Client: The target is a plasmid stabilization protein from an unclassified Helicobacter: MQLLITDRFEYELSRILVFIAKNNPQNAIDFKNSLMIKLQNTISMPYACRISAKFNQENIREFIFKGYTIIYKITENIELLGIYRDNIWGS

The starting binder is a nanobody: QWQLVESGGGLVQAGGSLRLSCTASGFTSRILLAGWYRQTAGNEREWVAFIDLAGDAVYADSVKGRFTISRDNAKNTVYLQMNSLKPEDTAVYYCATITLLGFELSSWGQGTPVTVSS

Co-folded model of the target and the binder:
């Protein structure tokens, strides 16, 4: 089972990293590295995360990481569909 | 092994131009974010410009209109074209890149000093 990265996910992550890096570039590096660790653990137990309310399909899961929602699809592989913040700065 | 190689810093007169380069070598994944920071003695590090994967750039207000960040994916190189330089631009300039996926190392450049004389 491999991690497949969609263009949408990469573009969304890239924009988030710009936002974080303005405050401190190390924070953007730390965010990306910690996210990748979380994703690696998710690959080993792909159905452990909740079903995405946005898609409501058994094989589309999501988790929250540092205020961002990551959505992925489980097939023969794990496909990262997107990463986004709900709307406004929150808490 | 991943490396960032910076170049283009130096001494220049006010009103002049410099082009900084940051070349990534030995890496195998896409650069998600590239950018430049600068630091003067005794001050906090200040971001200068970032360019995202789509090629969209953002600039600090102090450099907008004078500096242009760009990327050449074929050469794995990020550039900062600095025009209309002012003494206030004197600093050590740092390149930063963030690559795809957590198995890729993100790194800082060593910094390249830029001095703008009056």
């Amino acid at each position: 089972m491999q991690l497949l990265i969609t263009d949408r996910f990469e573009y969304e992550l890239s924009r988030i990293l710009v936002f974080i890096a303005k405050n401190n570039p190390q924070n953007a590096i730390d965010f990306k590295n910690s996210l990748m660790i979380k994703l690696q653990n998710t690959i080993s137990m792909p159905y452990a995360c909740r079903i995405s309310a946005k898609f409501n399909q058994e094989n589309i899961r999501e988790f929250i990481f540092k205020g961002y929602t990551i959505i992925y699809k489980i097939t023969e592989n794990i496909e990262l569909l997107g990463i986004y913040r709900d709307n406004i700065w929150g808490s | 092994q991943w490396q960032l190689v910076e170049s283009g810093g130096g001494l220049v007169q006010a009103g002049g131009s410099l082009r900084l380069s940051c070349t990534a070598s030995g890496f195998t994944s896409r650069i998600l974010l590239a950018g430049w920071y600068r630091q003067t003695a005794g001050n906090e590090r200040e971001w200068v410009a970032f360019i995202d994967l789509a090629g969209d750039a953002v600039y600090a207000d102090s450099v907008k209109g004078r500096f242009t960040i760009s990327r050449d994916n074929a050469k794995n190189t990020v550039y900062l074209q600095m025009n209309s330089l002012k003494p206030e631009d004197t600093a050590v300039y740092y390149c930063a890149t963030i690559t795809l996926l957590g198995f890729e190392l993100s790194s800082w450049g060593q910094g390249t000093p830029v001095t703008v004389s009056s």

How does it sit?

Consultant: All structures and binding outcomes here are computed, with no experiment behind them. The nanobody lies across a mostly helical face. In CDR1, R30 forms salt bridges with target D7 and E10, while L32 and L33 cover a patch around target L13, S14, L17 and V18. CDR2 follows the same helix from target Y11 to K22. CDR3 reaches target I5, I29, K32 and M36, and framework aromatics meet target K22 and P25.

Each candidate is built from, and compared with, the incumbent, the best design so far.

Client: Is binding better after the binder swaps L33I/F103I, or not?

Consultant: Better, yes, as predicted, so both carry forward. I33 keeps leucine's contacts with target L17 and V18 and adds S14. In CDR3, F103 has no steady partner, whereas I103 grazes target I29 and K32. Framework W108 leaves target P25. Isoleucine's shape may fit better, but neither swap can take sole credit.

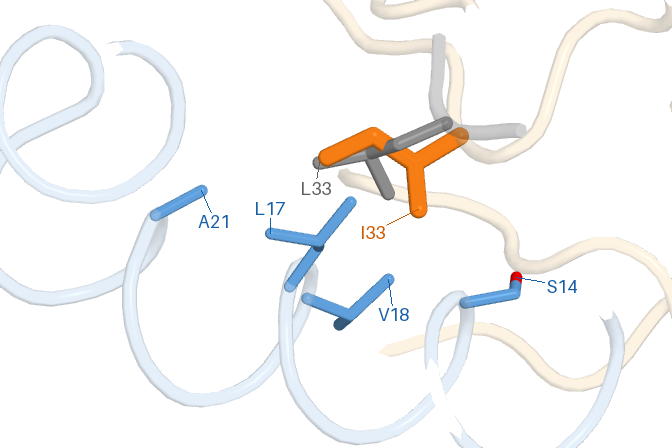
Binder swap L33I, old side chain gray and new orange, beside target S14, L17 and V18 in blue. The close-ups each come from a single predicted structure, whose polar contacts are dashed; a bond that most other predictions lack is treated as absent in the text.

Client: Is binding enhanced by F50K/D52Y/L101E?

Consultant: No, it is predicted to be greatly diminished, with no reliable pose. In the incumbent, CDR2's F50 covers target V18 and A21, D52 pairs with target R15, and CDR3's L101 brushes target K32. Putting lysine against a nonpolar patch is one plausible cost.

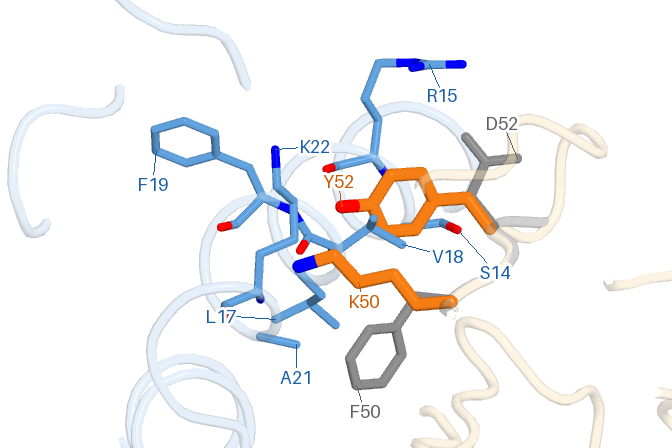
D52Y and F50K laid onto the incumbent's pose, near target R15, V18 and A21.

Client: Is binding preserved with L32R/F50W/L101E?

Consultant: No, predicted binding is sharply reduced. R32 gains a salt bridge to target E10 but gives up target L13, S14 and L17. W50 shifts toward target P25, A28 and I29, and E101 finds no lasting partner. The charge pair seems a poor trade for leucine's packing.

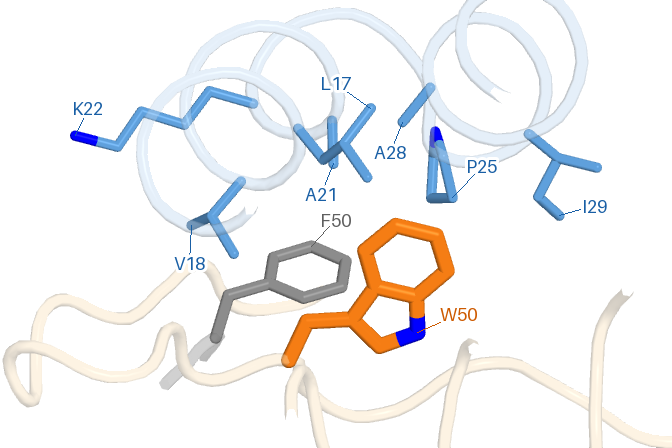
F50W beside target A21, P25, A28 and I29.

Client: For my report, what is the expected effect of I33A/D56M/I98Q?

Consultant: Expected to diminish binding. A33 hardly reaches target S14, L17 and V18. In CDR3, Q98 keeps target I29 but loses A28 and K32, while CDR2's M56 loses a faint contact with target R15. Thinner hydrophobic packing is the likely cause.

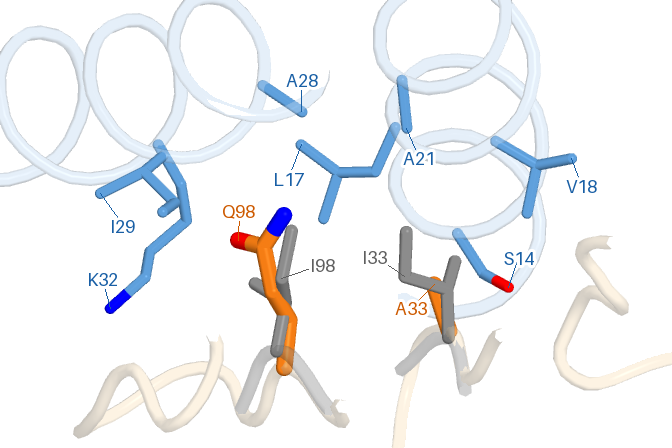
I98Q and I33A with target L17, V18, I29 and K32.

Client: Is binding better after L32N/T99W/L100R?

Consultant: No, it's predicted to be far worse, and the binder's placement is uncertain. The incumbent's L32 rests against target L13 and L17. In CDR3, L100 meets target I5 and M36, and T99 has a backbone hydrogen bond with target K32. Polar replacements probably suit neither leucine site.

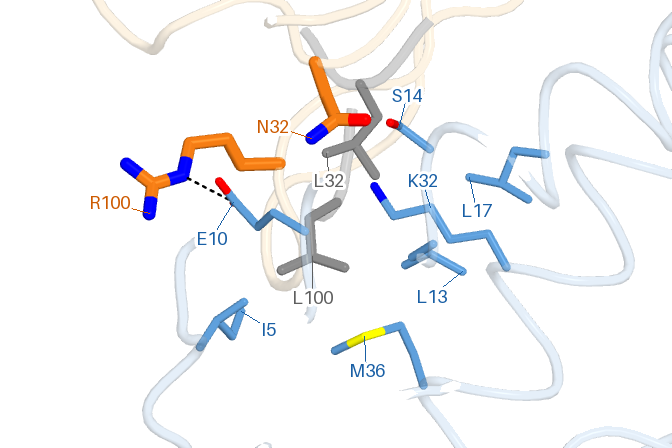
L32N and L100R with target I5, L13, L17 and M36.

Client: Does R30H/I33S/D52R enhance binding?

Consultant: No, modelled binding falls steeply, without a dependable pose. The swaps remove the side chains bridging to target D7, E10 and R15, and put a small polar serine where isoleucine covers target L17 and V18. R52 might also repel target R15.

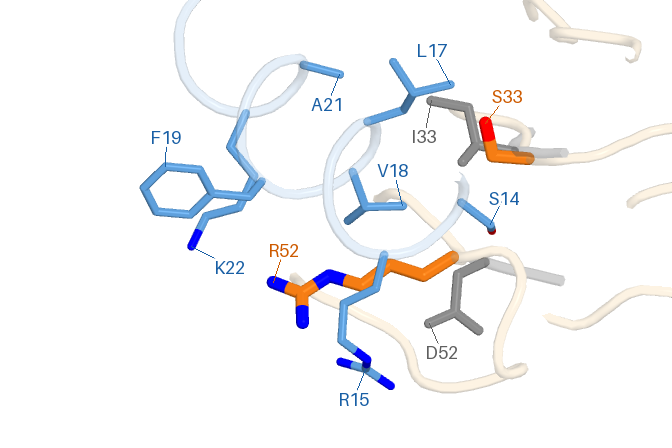
D52R and I33S laid onto the incumbent's pose, near target R15, L17 and V18.

Client: Is binding preserved with D52G/L101R?

Consultant: Preserved and improved, in the prediction, making this the incumbent. G52 gives up the salt bridge to target R15 and only skims S14 and V18. R101 adds light contact with target L3 and I5. Binder W47 and F50 gain target P25, and binder L53 packs against target S14, although binder I33 and F50 lose other contacts. Glycine may let CDR2 resettle, but its effect isn't isolated.

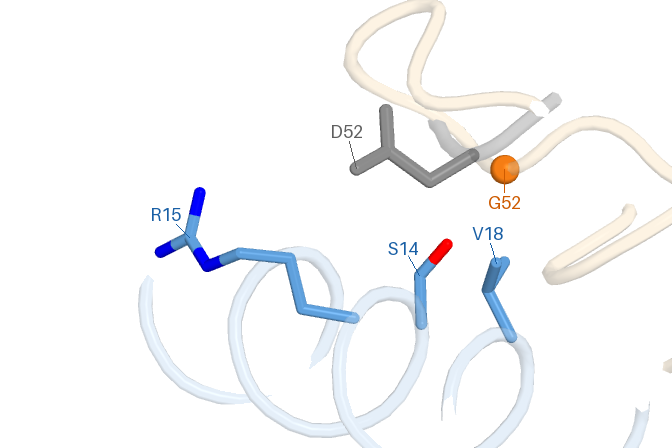
D52G beside target S14, R15 and V18.

Client: In short, what should R30K/L100Q do?

Consultant: It is expected to diminish binding greatly. K30 retains the bridges to target D7 and E10. Q100 keeps target I5 and hydrogen-bonds to E10, but leaves M36. Binder L32 also loses packing against target E10 and S14. The new polar contacts apparently cannot repay the lost packing.

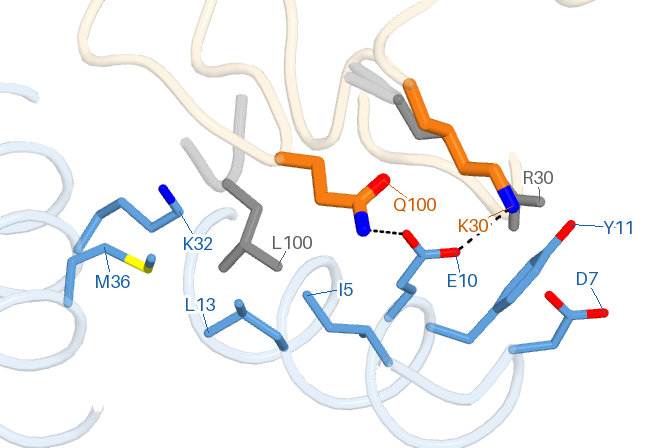
L100Q and R30K with target I5, D7, E10 and M36.

Client: Is binding better after R30W/L100D/R101H, or not?

Consultant: Not better; it's computed to be much worse. W30 trades its salt bridges for contact with target Y11. D100 leaves target I5 and M36 and sits near target E10, where like charges probably repel. H101 gains a backbone hydrogen bond with target K32, seemingly too little to compensate.

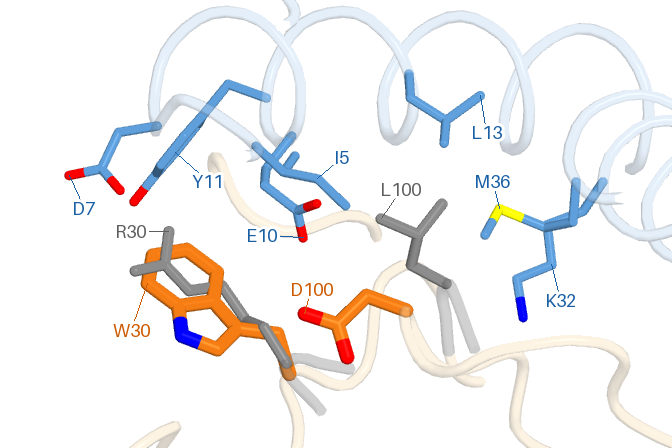
L100D and R30W with target I5, D7, E10 and Y11.

Client: Is binding enhanced by F50M/L100E/R101A?

Consultant: No, heavily diminished, by prediction. M50 keeps target P25 and adds A21, while A101 has no steady contact. E100 abandons target I5 and M36 and again brings an acid beside target E10, suggesting the same mix of repulsion and lost packing.

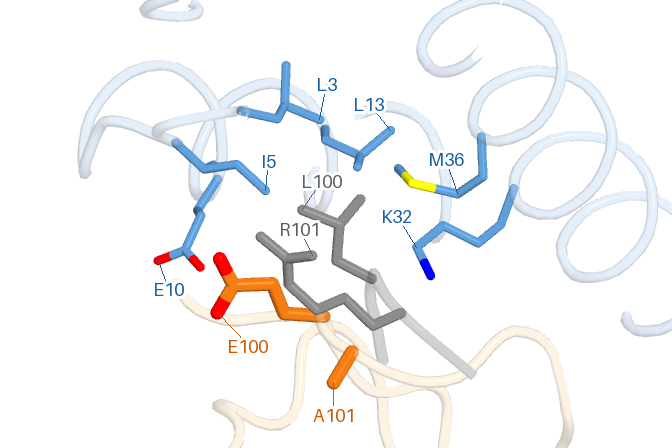
L100E and R101A with target L3, I5, E10 and M36.

Client: Does R30F/A54V/G102A preserve binding?

Consultant: Yes, predicted binding is essentially preserved, and the incumbent stays. F30 touches target E10 without the salt bridges. In CDR2, V54 keeps target Y11 and adds R15, and CDR3's A102 retains the backbone bond with target K32. Either the bridges are dispensable or added packing offsets their loss.

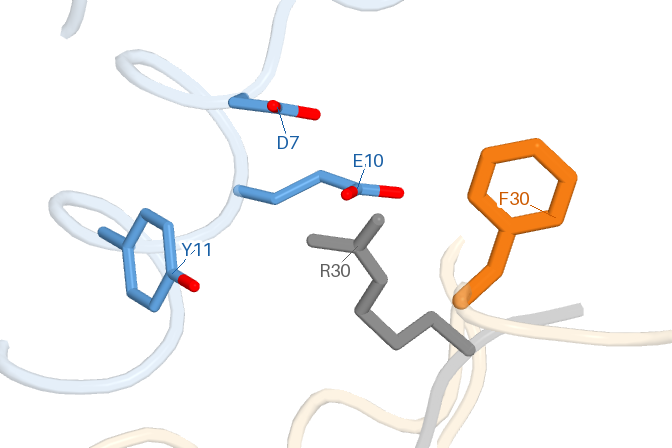
R30F beside target D7, E10 and Y11.

Client: What is the expected effect of A54F/V58M?

Consultant: Much weaker binding is expected. F54 meets target Y11 as alanine does, but neighbouring binder L53 loses that contact. CDR2's M58 keeps target V18 and exchanges K22 for A21. Extra bulk may crowd the loop, though these modest changes don't explain so large a drop.

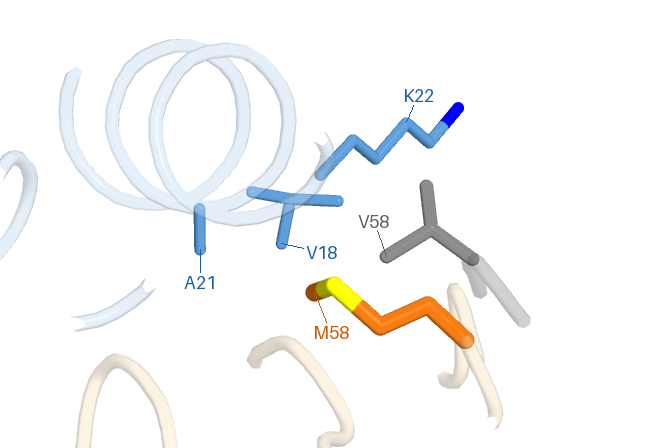
V58M beside target V18, A21 and K22.

Client: Is binding better after L32H/V58Y/L100R?

Consultant: No, it's predicted to be far worse, with no trustworthy pose to inspect. Both leucines become polar, plausibly sacrificing their packing against target L13, L17, I5 and M36. Tyrosine also needs more room than valine beside target V18 and K22.

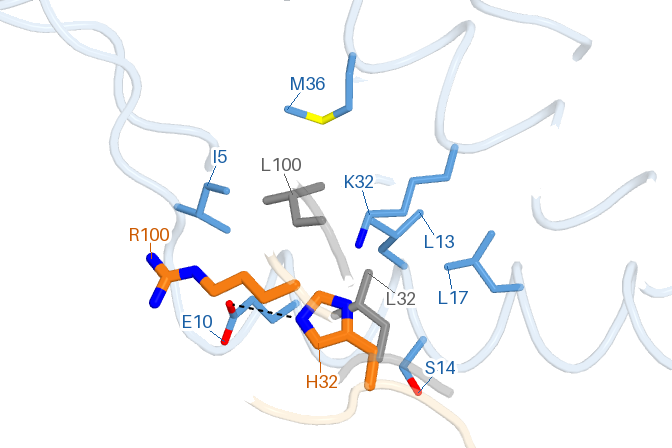
L32H and L100R with target I5, L13, L17 and M36.

Client: Does the L32H/L100V candidate enhance binding?

Consultant: No, computed binding is greatly diminished. H32 keeps target E10 and S14 but loses the nonpolar L13 and L17. The shorter V100 touches target I5 but not M36. Reach may therefore matter alongside hydrophobicity.

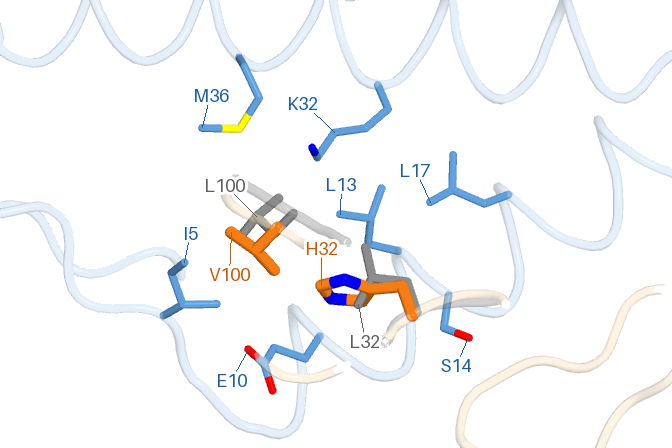
L32H and L100V with target I5, L13, L17 and M36.

Client: Is binding preserved with D56V/I103E?

Consultant: No, it's predicted to be reduced. V56 only brushes target V18, which D56 rests against. E103 loses isoleucine's contacts with target I29 and N33, perhaps because a carboxylate prefers water to that surface.

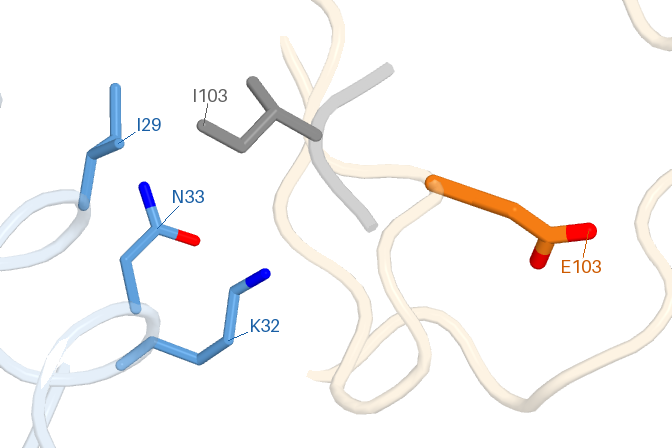
I103E beside target I29, K32 and N33.

Client: Briefly, what is expected of I33W/D56Q/G102E?

Consultant: It is expected to diminish binding severely. W33 keeps target L17 and V18 and adds A21, Q56 loosens from target V18, and E102 retains the backbone bond with target K32. The contacts give no clear explanation, though tryptophan may be too bulky here.

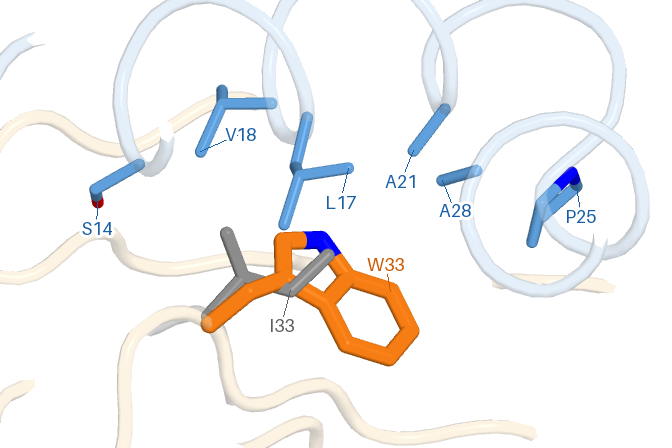
I33W beside target L17, V18 and A21.

Client: Is binding better after L32F/T99P/E104G, or not?

Consultant: Better, yes, in the prediction, so these swaps are kept. F32 covers target E10, L13, S14 and L17 as leucine does, though without the backbone bond to S14. P99 keeps its backbone bond with target K32. In CDR3, G104 gains one with target N33, whereas E104 has no steady partner. Proline may stiffen the loop while glycine lets it approach, but the contributions can't be separated.

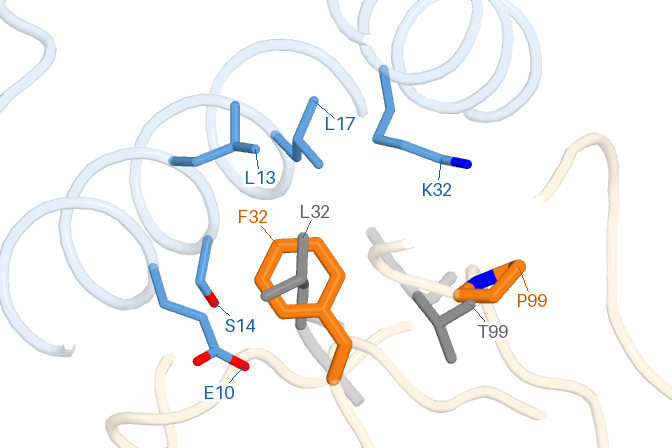
L32F and T99P with target L13, S14, L17 and K32.

Client: Which design comes out best overall?

Consultant: That candidate, with a confidently modelled interface and far better predicted binding than the start. It carries L32F/L33I/D52G/T99P/L101R/F103I/E104G: QWQLVESGGGLVQAGGSLRLSCTASGFTSRIFIAGWYRQTAGNEREWVAFIGLAGDAVYADSVKGRFTISRDNAKNTVYLQMNSLKPEDTAVYYCATIPLRGIGLSSWGQGTPVTVSS

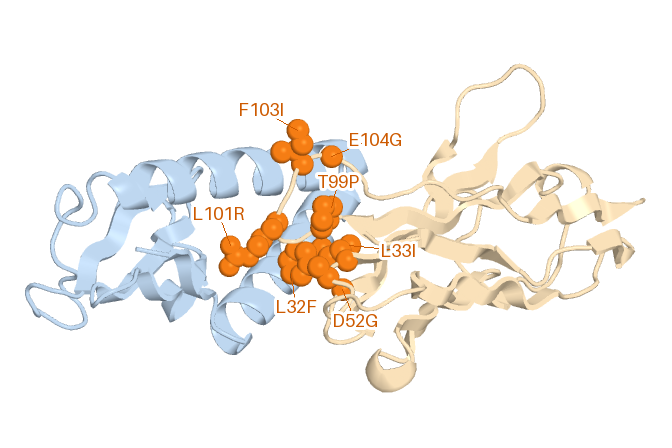
The whole final complex, target pale blue and binder pale orange, with side chains that differ from the start as orange spheres.

Client: What does this target want from a binder?

Consultant: The predictions favor well-fitted nonpolar side chains, although every candidate combines swaps, so single-position preferences are inferences. Binder position 32 suits leucine or phenylalanine, covering target L13 and L17. Position 100 favors leucine against target I5, and position 33 a medium-sized hydrophobe such as isoleucine.

Around these, binder F50, L53, A54 and V58 line the target's surface from E10 to P25. CDR3 contributes I98 and I103, plus backbone hydrogen bonds with target K32 and N33, while binder R101 reaches the backbone of target L3. Salt bridges look more negotiable: the one to target R15 disappears in an improved candidate, and binder R30's disappear in a neutral one.

The predictions argue against polar residues at binder positions 32 and 100, particularly an acid at 100 beside target E10. They also discourage very small or very large residues at 33, added bulk at 58, and glutamate at 103.